Designing a minibinder against E. coli YhhH

The target is YhhH, an uncharacterized protein from Escherichia coli, and the sequence used here may be just one domain of it. The site is a stretch of beta strands with their adjoining loops, and the binder is an 81-residue helical minibinder. All structures and binding outcomes described here come from computation rather than measurement.

Target sequence: MSAEFMVICKKILFRNCVIVSLFVFTYNTWAQCNNNIKIMRKYESEGKYTVRNLVKNKAIALELAEIYVKNRYGQDAAEEEKPYEITELTTSWVVEGTIHSDQIAGGVFIIEIGKNDGRILNFGHGK

Starting binder: PPPLPPAEFRELLREVRSPVRTGLLQSRDRRGGAAPSEAQYDRLLAWAERVVERAFLPRGVSRARIREIARALADFYLGFD

Modelled complex:
């Protein structure tokens, strides 16, 4: 009787210690995850309000287009499709490579770049 | 009349492609990226045909070929997305 009661009490104590330890571990993991989410939300908000008019002229748009083209299609394509043609729109720049073939349209890169943040709005290689 | 040499054809094509591309992209921009109506497309195509015609008709290129060039340009730049 006394020995059985002691065994049961030890089992309950051990189980409760394990449950508390798991709760503390999961709580600390959850708290760290929430802190990281708050930090990311702060950076997103600050970036949104500070990022304007980064691509302010044709020269910047052409340089940025070349970087994107080199990264996606390689250095040879970026060089072979020069000189680049650029069209200014209300909120973006459209840059297209020169078609050296008899093809009427396509066969070269065309990219649309946002004036405020330099993001890619459209990017393809016509065929 | 003899057909245009390939190099001369490419040069004329580059000359017309630039203003046609600009006009078609700016038209799309004014529509907020929306596709043109059938009536709007027909007007844009007719305008593109005039631009191509000014360069190519004096060189002896047929009106059928001019329409083909203008349609290819319009379909490409109005459909770019």
């Amino acid at each position: 009787m006394s020995a059985e009661f002691m065994v049961i009490c030890k089992k309950i104590l051990f189980r409760n210690c394990v449950i508390v330890s798991l709760f503390v571990f999961t709580y600390n993991t959850w708290a760290q995850c929430n802190n990281n989410i708050k930090i990311m939300r702060k950076y997103e908000s600050e970036g949104k309000y500070t990022v304007r008019n980064l691509v302010k002229n044709k020269a910047i748009a052409l340089e940025l287009a070349e970087i994107y083209v080199k990264n996606r299609y390689g250095q040879d394509a970026a060089e072979e499709e020069k000189p680049y043609e650029i069209t200014e729109l209300t909120t973006s720049w459209v840059v297209e490579g020169t078609i050296h073939s008899d093809q009427i349209a396509g066969g070269v890169f065309i990219i649309e770049i946002g004036k405020n943040d330099g993001r890619i709005l459209n990017f393809g290689h016509g065929k | 009349p003899p057909p245009l040499p390939p190099a001369e054809f490419r040069e004329l094509l580059r000359e017309v492609r630039s203003p046609v591309r600009t006009g078609l992209l700016q038209s799309r921009d004014r529509r907020g990226g929306a596709a043109p109506s059938e009536a709007q497309y027909d007007r844009l195509l007719a305008w593109a045909e005039r631009v191509v015609e000014r360069a190519f008709l004096p060189r002896g290129v047929s009106r059928a070929r001019i329409r083909e060039i203008a349609r290819a340009l319009a379909d490409f730049y109005l459909g770019f997305d």

The target's strands offer acidic side chains (E85, E96, E112) alongside T87, N122 and the hydrophobic V94 and I110. A neighboring loop carries I99, D102 and I104. Every target residue I mention is numbered 85 or higher, so positions up to 81 always belong to the binder.

At the start, binder helix 1 meets that loop with R10, L13 and R17, the strands with R21, T22, L25 and R28, and the target's L89 and T90 with D29. Helix 3 contributes I69, A72, L73, F76 and Y77, followed by F80 in the tail. Each step makes one mutation in the template, meaning the best design so far.

Step 1 is T22S, in helix 1. For this variant, we'd expect binding on par with the template's. Threonine rests against the target's T87, while serine, lacking the methyl group, hydrogen bonds to it. S18 also gains a hydrogen bond to E85, and R28 loses its salt bridge to E112. The changes may roughly cancel, and T22 stays.

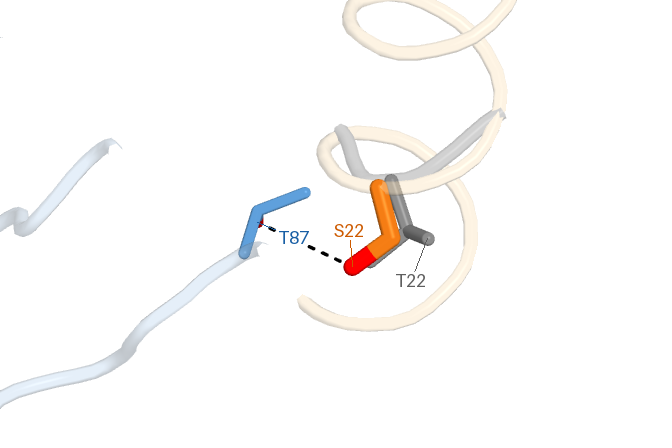
T22S beside target T87, with the old side chain in gray, the new one in orange and the target in blue. Dashes in these pictures mark polar contacts in a single prediction; a bond that most other predictions lack is treated as absent in the text.

Step 2 is F76Q, in helix 3. Following this mutation, the target is predicted to be bound about as well as by the template. The ring lies against the target's A105 and G106, and glutamine keeps only A105. Nearby, Y77 reaches I110 and F80 reaches I111, which may compensate. The template is unchanged.

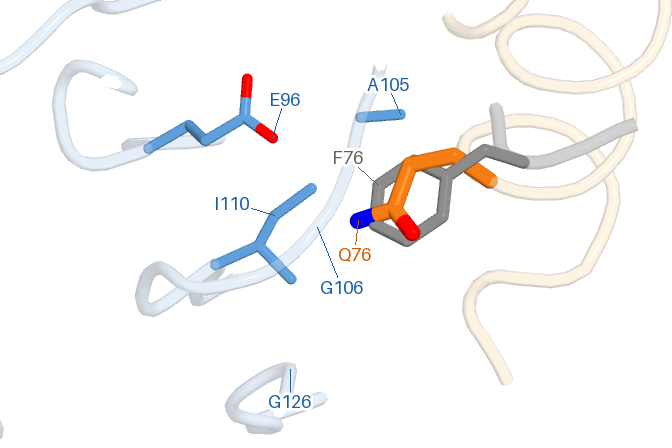
F76Q with target E96, A105, G106, I110 and G126.

Step 3, R17Y in helix 1, leaves a far weaker binder in the prediction. Arginine leans on the target's I99 and hydrogen bonds to the backbone of Q103 and I104. Tyrosine keeps the I99 contact but makes neither bond, and the salt bridge from R10 to D102 goes too. Arginine's reach and hydrogen bond donors probably hold this loop in a way a rigid ring cannot. R17 stays.

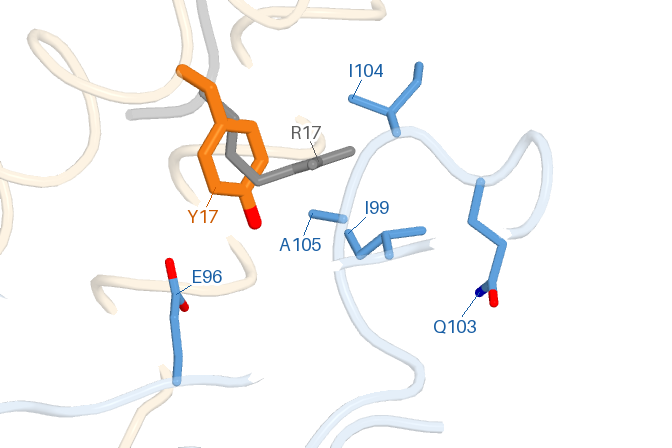
R17Y with target I99, Q103 and I104.

Step 4 is L13Y, one helical turn earlier. Here we'd expect weaker binding than the template's. Leucine sits against the target's I104, and tyrosine does too, adding a hydrogen bond to its backbone. However, R17 loses its own bond to that backbone, and R28 loses E112. The larger ring seems to disturb its neighbors more than it helps, so L13 is retained.

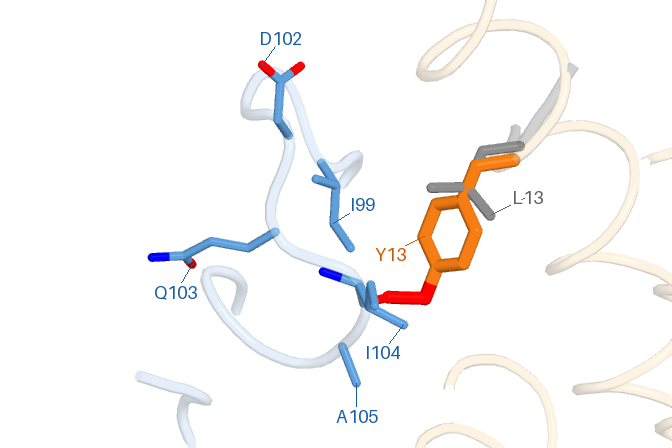
L13Y with target I99, D102, Q103, I104 and A105.

Step 5 is D81Q, at the binder's C-terminus. With this change, the target is predicted to be bound better than by the template. Aspartate only grazes the target's N122, and glutamine only grazes L121 and N122. Elsewhere, F76 and Y77 settle against I110, and L25 against L89. Removing a negative charge near the target's E112 may help, though the direct contacts don't explain the gain. D81Q joins the template.

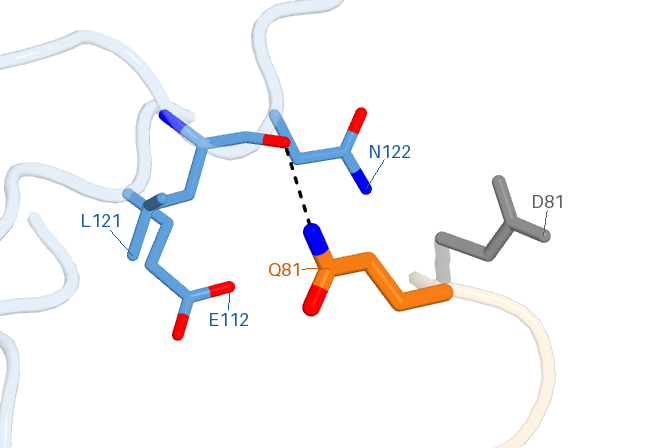
D81Q with target E112, L121 and N122.

Step 6, F80L in the tail, is expected to leave a weaker binder. In the current template, phenylalanine spreads across the target's V94, I110, I111, E112 and N122. Leucine reaches only I110, and F76 loses its contact with that residue. A broad, flat ring apparently covers this strand surface better than a smaller branched chain. F80 stays.

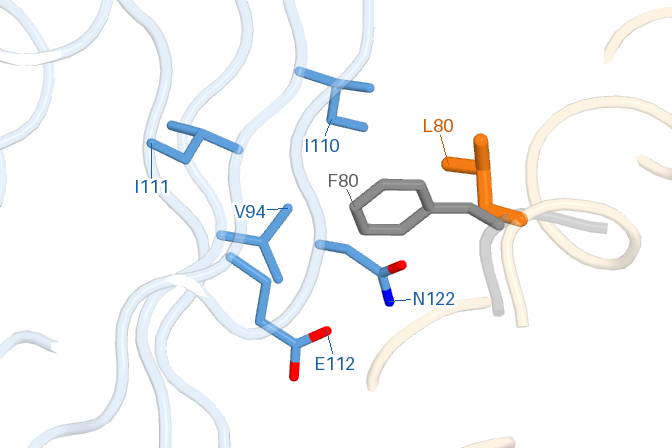
F80L with target V94, I110, I111, E112 and N122.

Step 7 is R14L, in helix 1. We'd expect this variant to bind more weakly than the template, though with some doubt. Both side chains merely brush the target's T98 and I99, and L25 loses its contact with L89. The contacts offer little explanation, and the mutation is dropped.

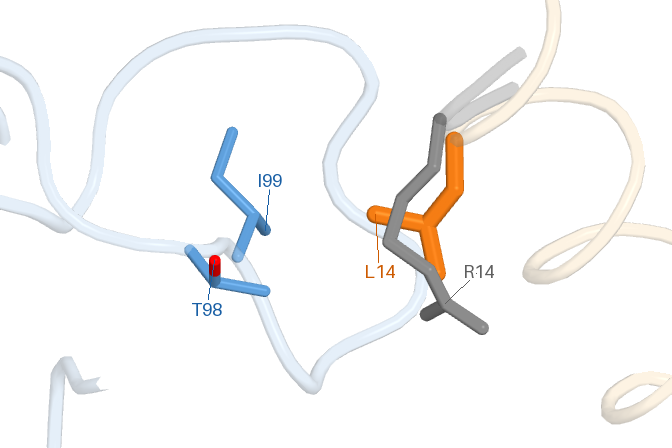
R14L with target T98 and I99.

Step 8 is A72E, in helix 3. Following it, the target is predicted to be bound better than by the template. Alanine and glutamate both touch the target's I104. Glutamate's methylene groups might cover more of the isoleucine while its charge stays in water, but that is a guess: no new contact appears, and R21 loses a hydrogen bond to T87. The template becomes A72E/D81Q.

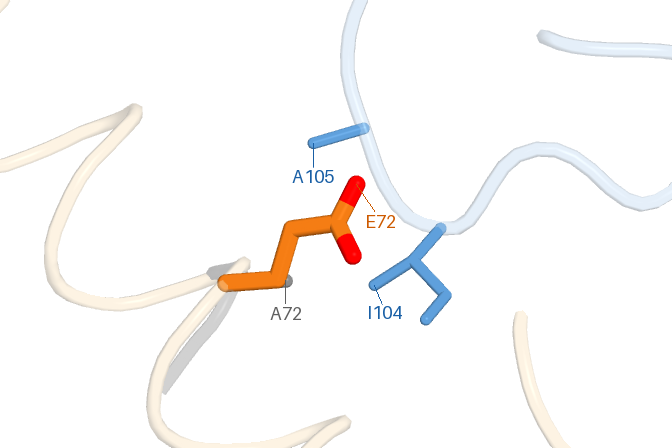
A72E with target I104 and A105.

Step 9, I69M in helix 3, leaves a binder computed to be about equally good. Methionine takes over isoleucine's contact with the target's I104, suggesting that either hydrophobic shape will do. R14 gains a hydrogen bond to the I99 backbone, while F76 and F80 give up some strand packing. I69 stays.

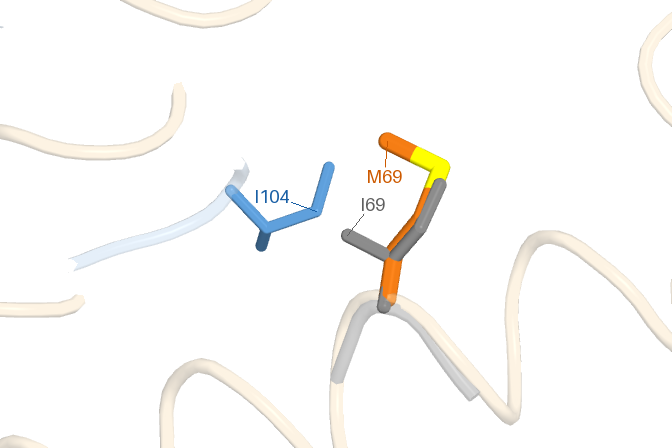
I69M beside target I104.

Step 10 is R10Y, in helix 1. For this variant, we'd expect far weaker binding than the template's. Arginine lies along the target's S101 and D102 and forms a salt bridge with D102. Tyrosine instead touches I99, H100 and S101, hydrogen bonding to the backbone of I99 and H100, while R17 loses I99 and Q103. The new bonds apparently cannot repay the lost charge pair and the disturbance to R17. R10 is kept.

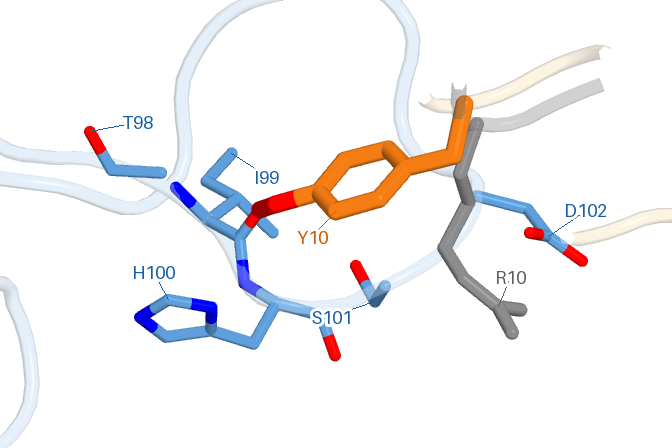
R10Y with target I99, H100, S101 and D102.

Step 11 is R17H. After this mutation, the target is expected to be bound worse than by the template. Like tyrosine, histidine keeps the contact with the target's I99 but loses the backbone bonds to Q103 and I104. R10 also loses its packing against S101 and D102. Both replacements suggest that touching I99 is not enough without those bonds, and R17 stays.

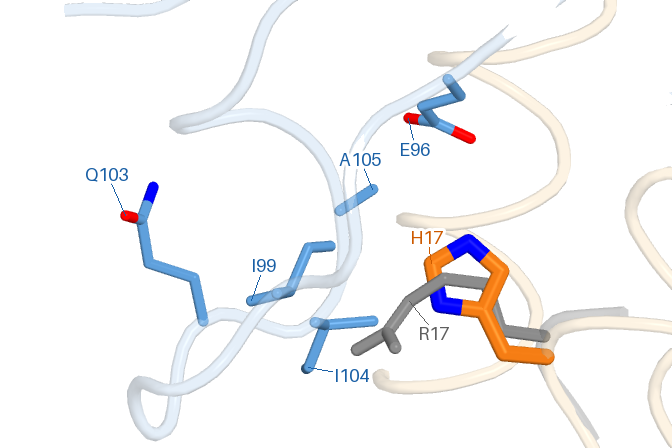
R17H with target I99, Q103 and I104.

Step 12, L13F, leaves a far weaker binder by prediction. Leucine's contact with the target's I104 disappears, and phenylalanine finds no lasting partner. The surroundings rearrange, with P6 now touching I104 and R10 losing its salt bridge to D102. Together with L13Y, this suggests that an aromatic ring is too bulky for the original fit. The template keeps L13.

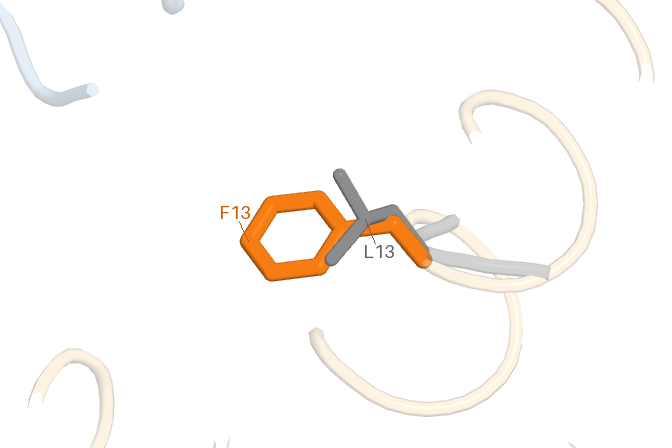
L13F, with the old binder laid onto the new pose.

Step 13 is L73V, in helix 3. We'd expect its binding to be weaker than the template's. Leucine presses against the target's I104, whereas the shorter valine only skims I104 and A105. Helix 1 gains contacts with T87 and L89, but the lost reach seems to matter more. L73 stays.

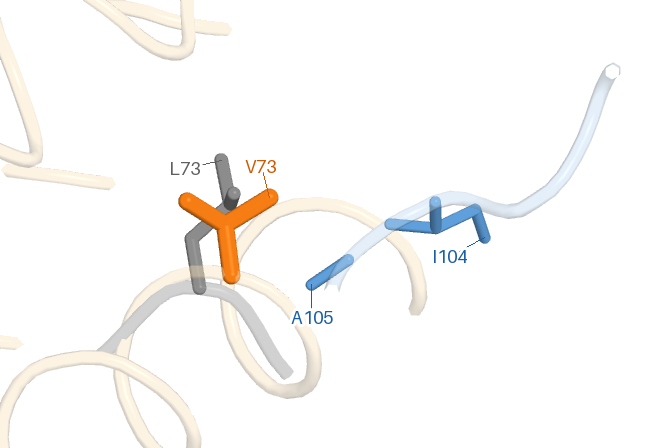
L73V with target I104 and A105.

Step 14 is T22N. Following it, the target is predicted to be bound about as well as by the template. Asparagine keeps the packing against the target's T87 and adds a hydrogen bond to it, as does R21. As with serine, extra hydrogen bonding brings no clear benefit, perhaps because it replaces bonds to water. T22 is retained.

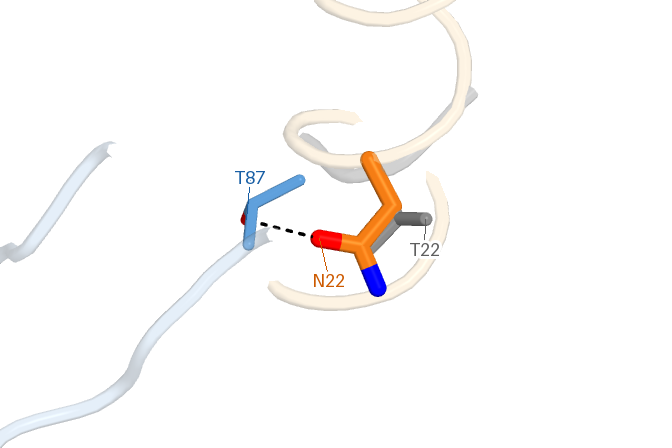
T22N beside target T87.

Step 15, Q26W in helix 1, is modelled as leaving an about equally good binder. Glutamine hardly reaches the target's E88 and L89. Tryptophan hydrogen bonds to the E88 backbone, but its large ring finds no steady packing, which may be why it adds little. The template is unchanged.

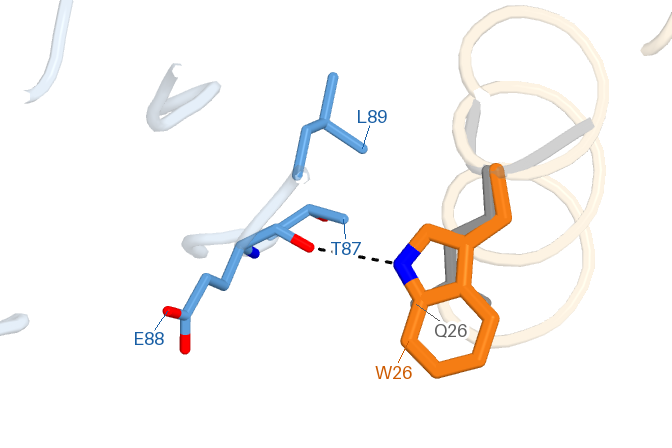
Q26W with target T87, E88 and L89.

Step 16 is R65I, in helix 3. For this variant, we'd expect weaker binding than the template's. Arginine has only a glancing contact with the target's I104, and isoleucine has none that persists, so the direct contacts explain little. Losing a positive charge near an acidic site, or putting a beta-branched residue in a helix, could contribute. R65 stays.

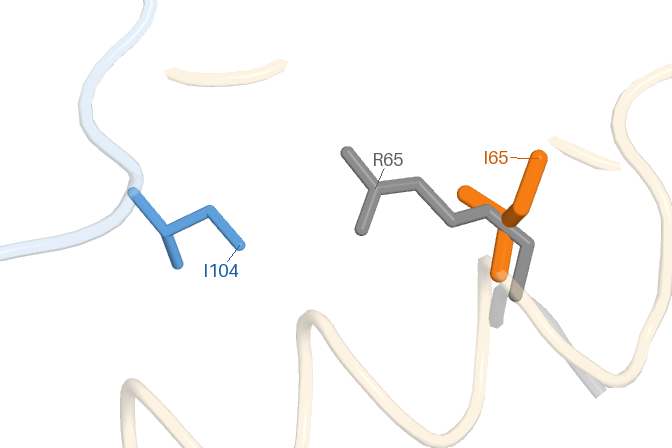
R65I beside target I104.

Step 17 is F76Y. With this mutation, the target is predicted to be bound slightly better than by the template. Tyrosine keeps the ring against the target's A105 and G106, and trades I110 for G126. Glycines leave backbone exposed for a flat ring to lie on, and the hydroxyl plausibly extends that coverage. F76Y joins the template.

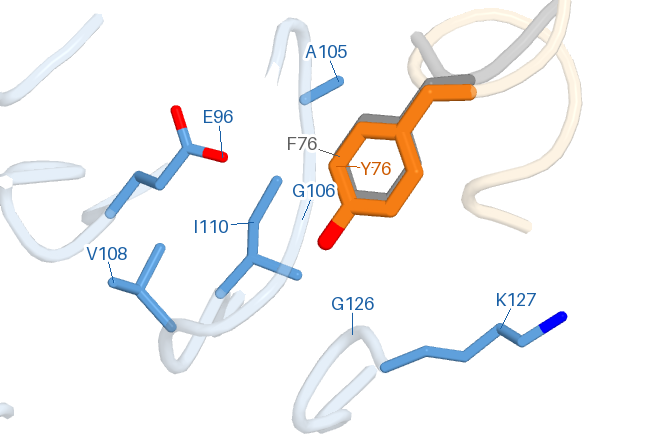
F76Y with target A105, G106, I110 and G126.

Step 18, F80L again but now alongside E72 and Y76, is predicted to leave a weaker binder. Phenylalanine's broad footprint once more shrinks to the target's I110 alone. Y77 also loses I110, and the Q81 backbone loses a hydrogen bond to N122. The repeat supports the idea that this ring anchors the tail, and F80 stays.

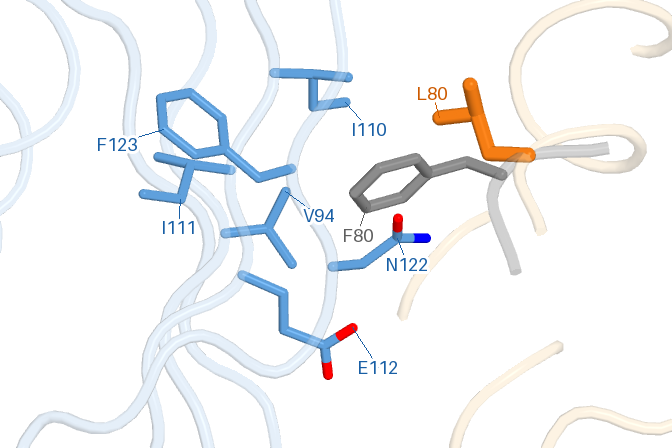
F80L with target V94, I110, I111, E112, N122 and F123.

The best design overall is A72E/F76Y/D81Q. It is predicted to bind far better than the starting binder, and its interface is modelled with confidence.

Final binder: PPPLPPAEFRELLREVRSPVRTGLLQSRDRRGGAAPSEAQYDRLLAWAERVVERAFLPRGVSRARIREIARELADYYLGFQ

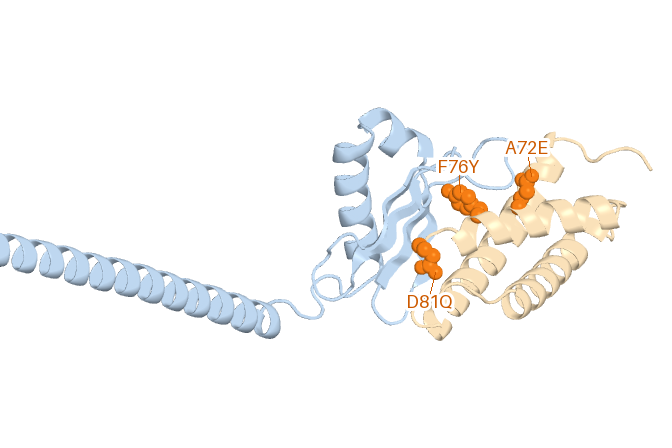
The final complex, with the target in pale blue, the binder in pale orange and the side chains of A72E/F76Y/D81Q as orange spheres.

For this target, the predictions favor a binder that holds both the I104 loop and the strands beside it. At the loop, they favor arginine at binder position 10 to pair with D102, and at 17 to bond to the backbone of Q103 and I104. Around the target's I104, they favor leucine at 13 and 73, accept isoleucine or methionine at 69, and prefer glutamate to alanine at 72.

Toward the strands, they favor phenylalanine at 80, glutamine over aspartate at 81 and, slightly, tyrosine at 76. The binder's R21, R28 and Y77 meet the target's glutamates, L25 covers T87 and V94, and D29 bonds to T90, though none of these was varied. Positions 22 and 26 tolerate the replacements tried without benefiting.

The predictions argue against aromatic rings at 10, 13 and 17, smaller side chains at 73 and 80, and a hydrophobic replacement for the arginine at 65 and probably at 14. They also give no reason to chase a new hydrogen bond at the cost of the existing hold on the loop.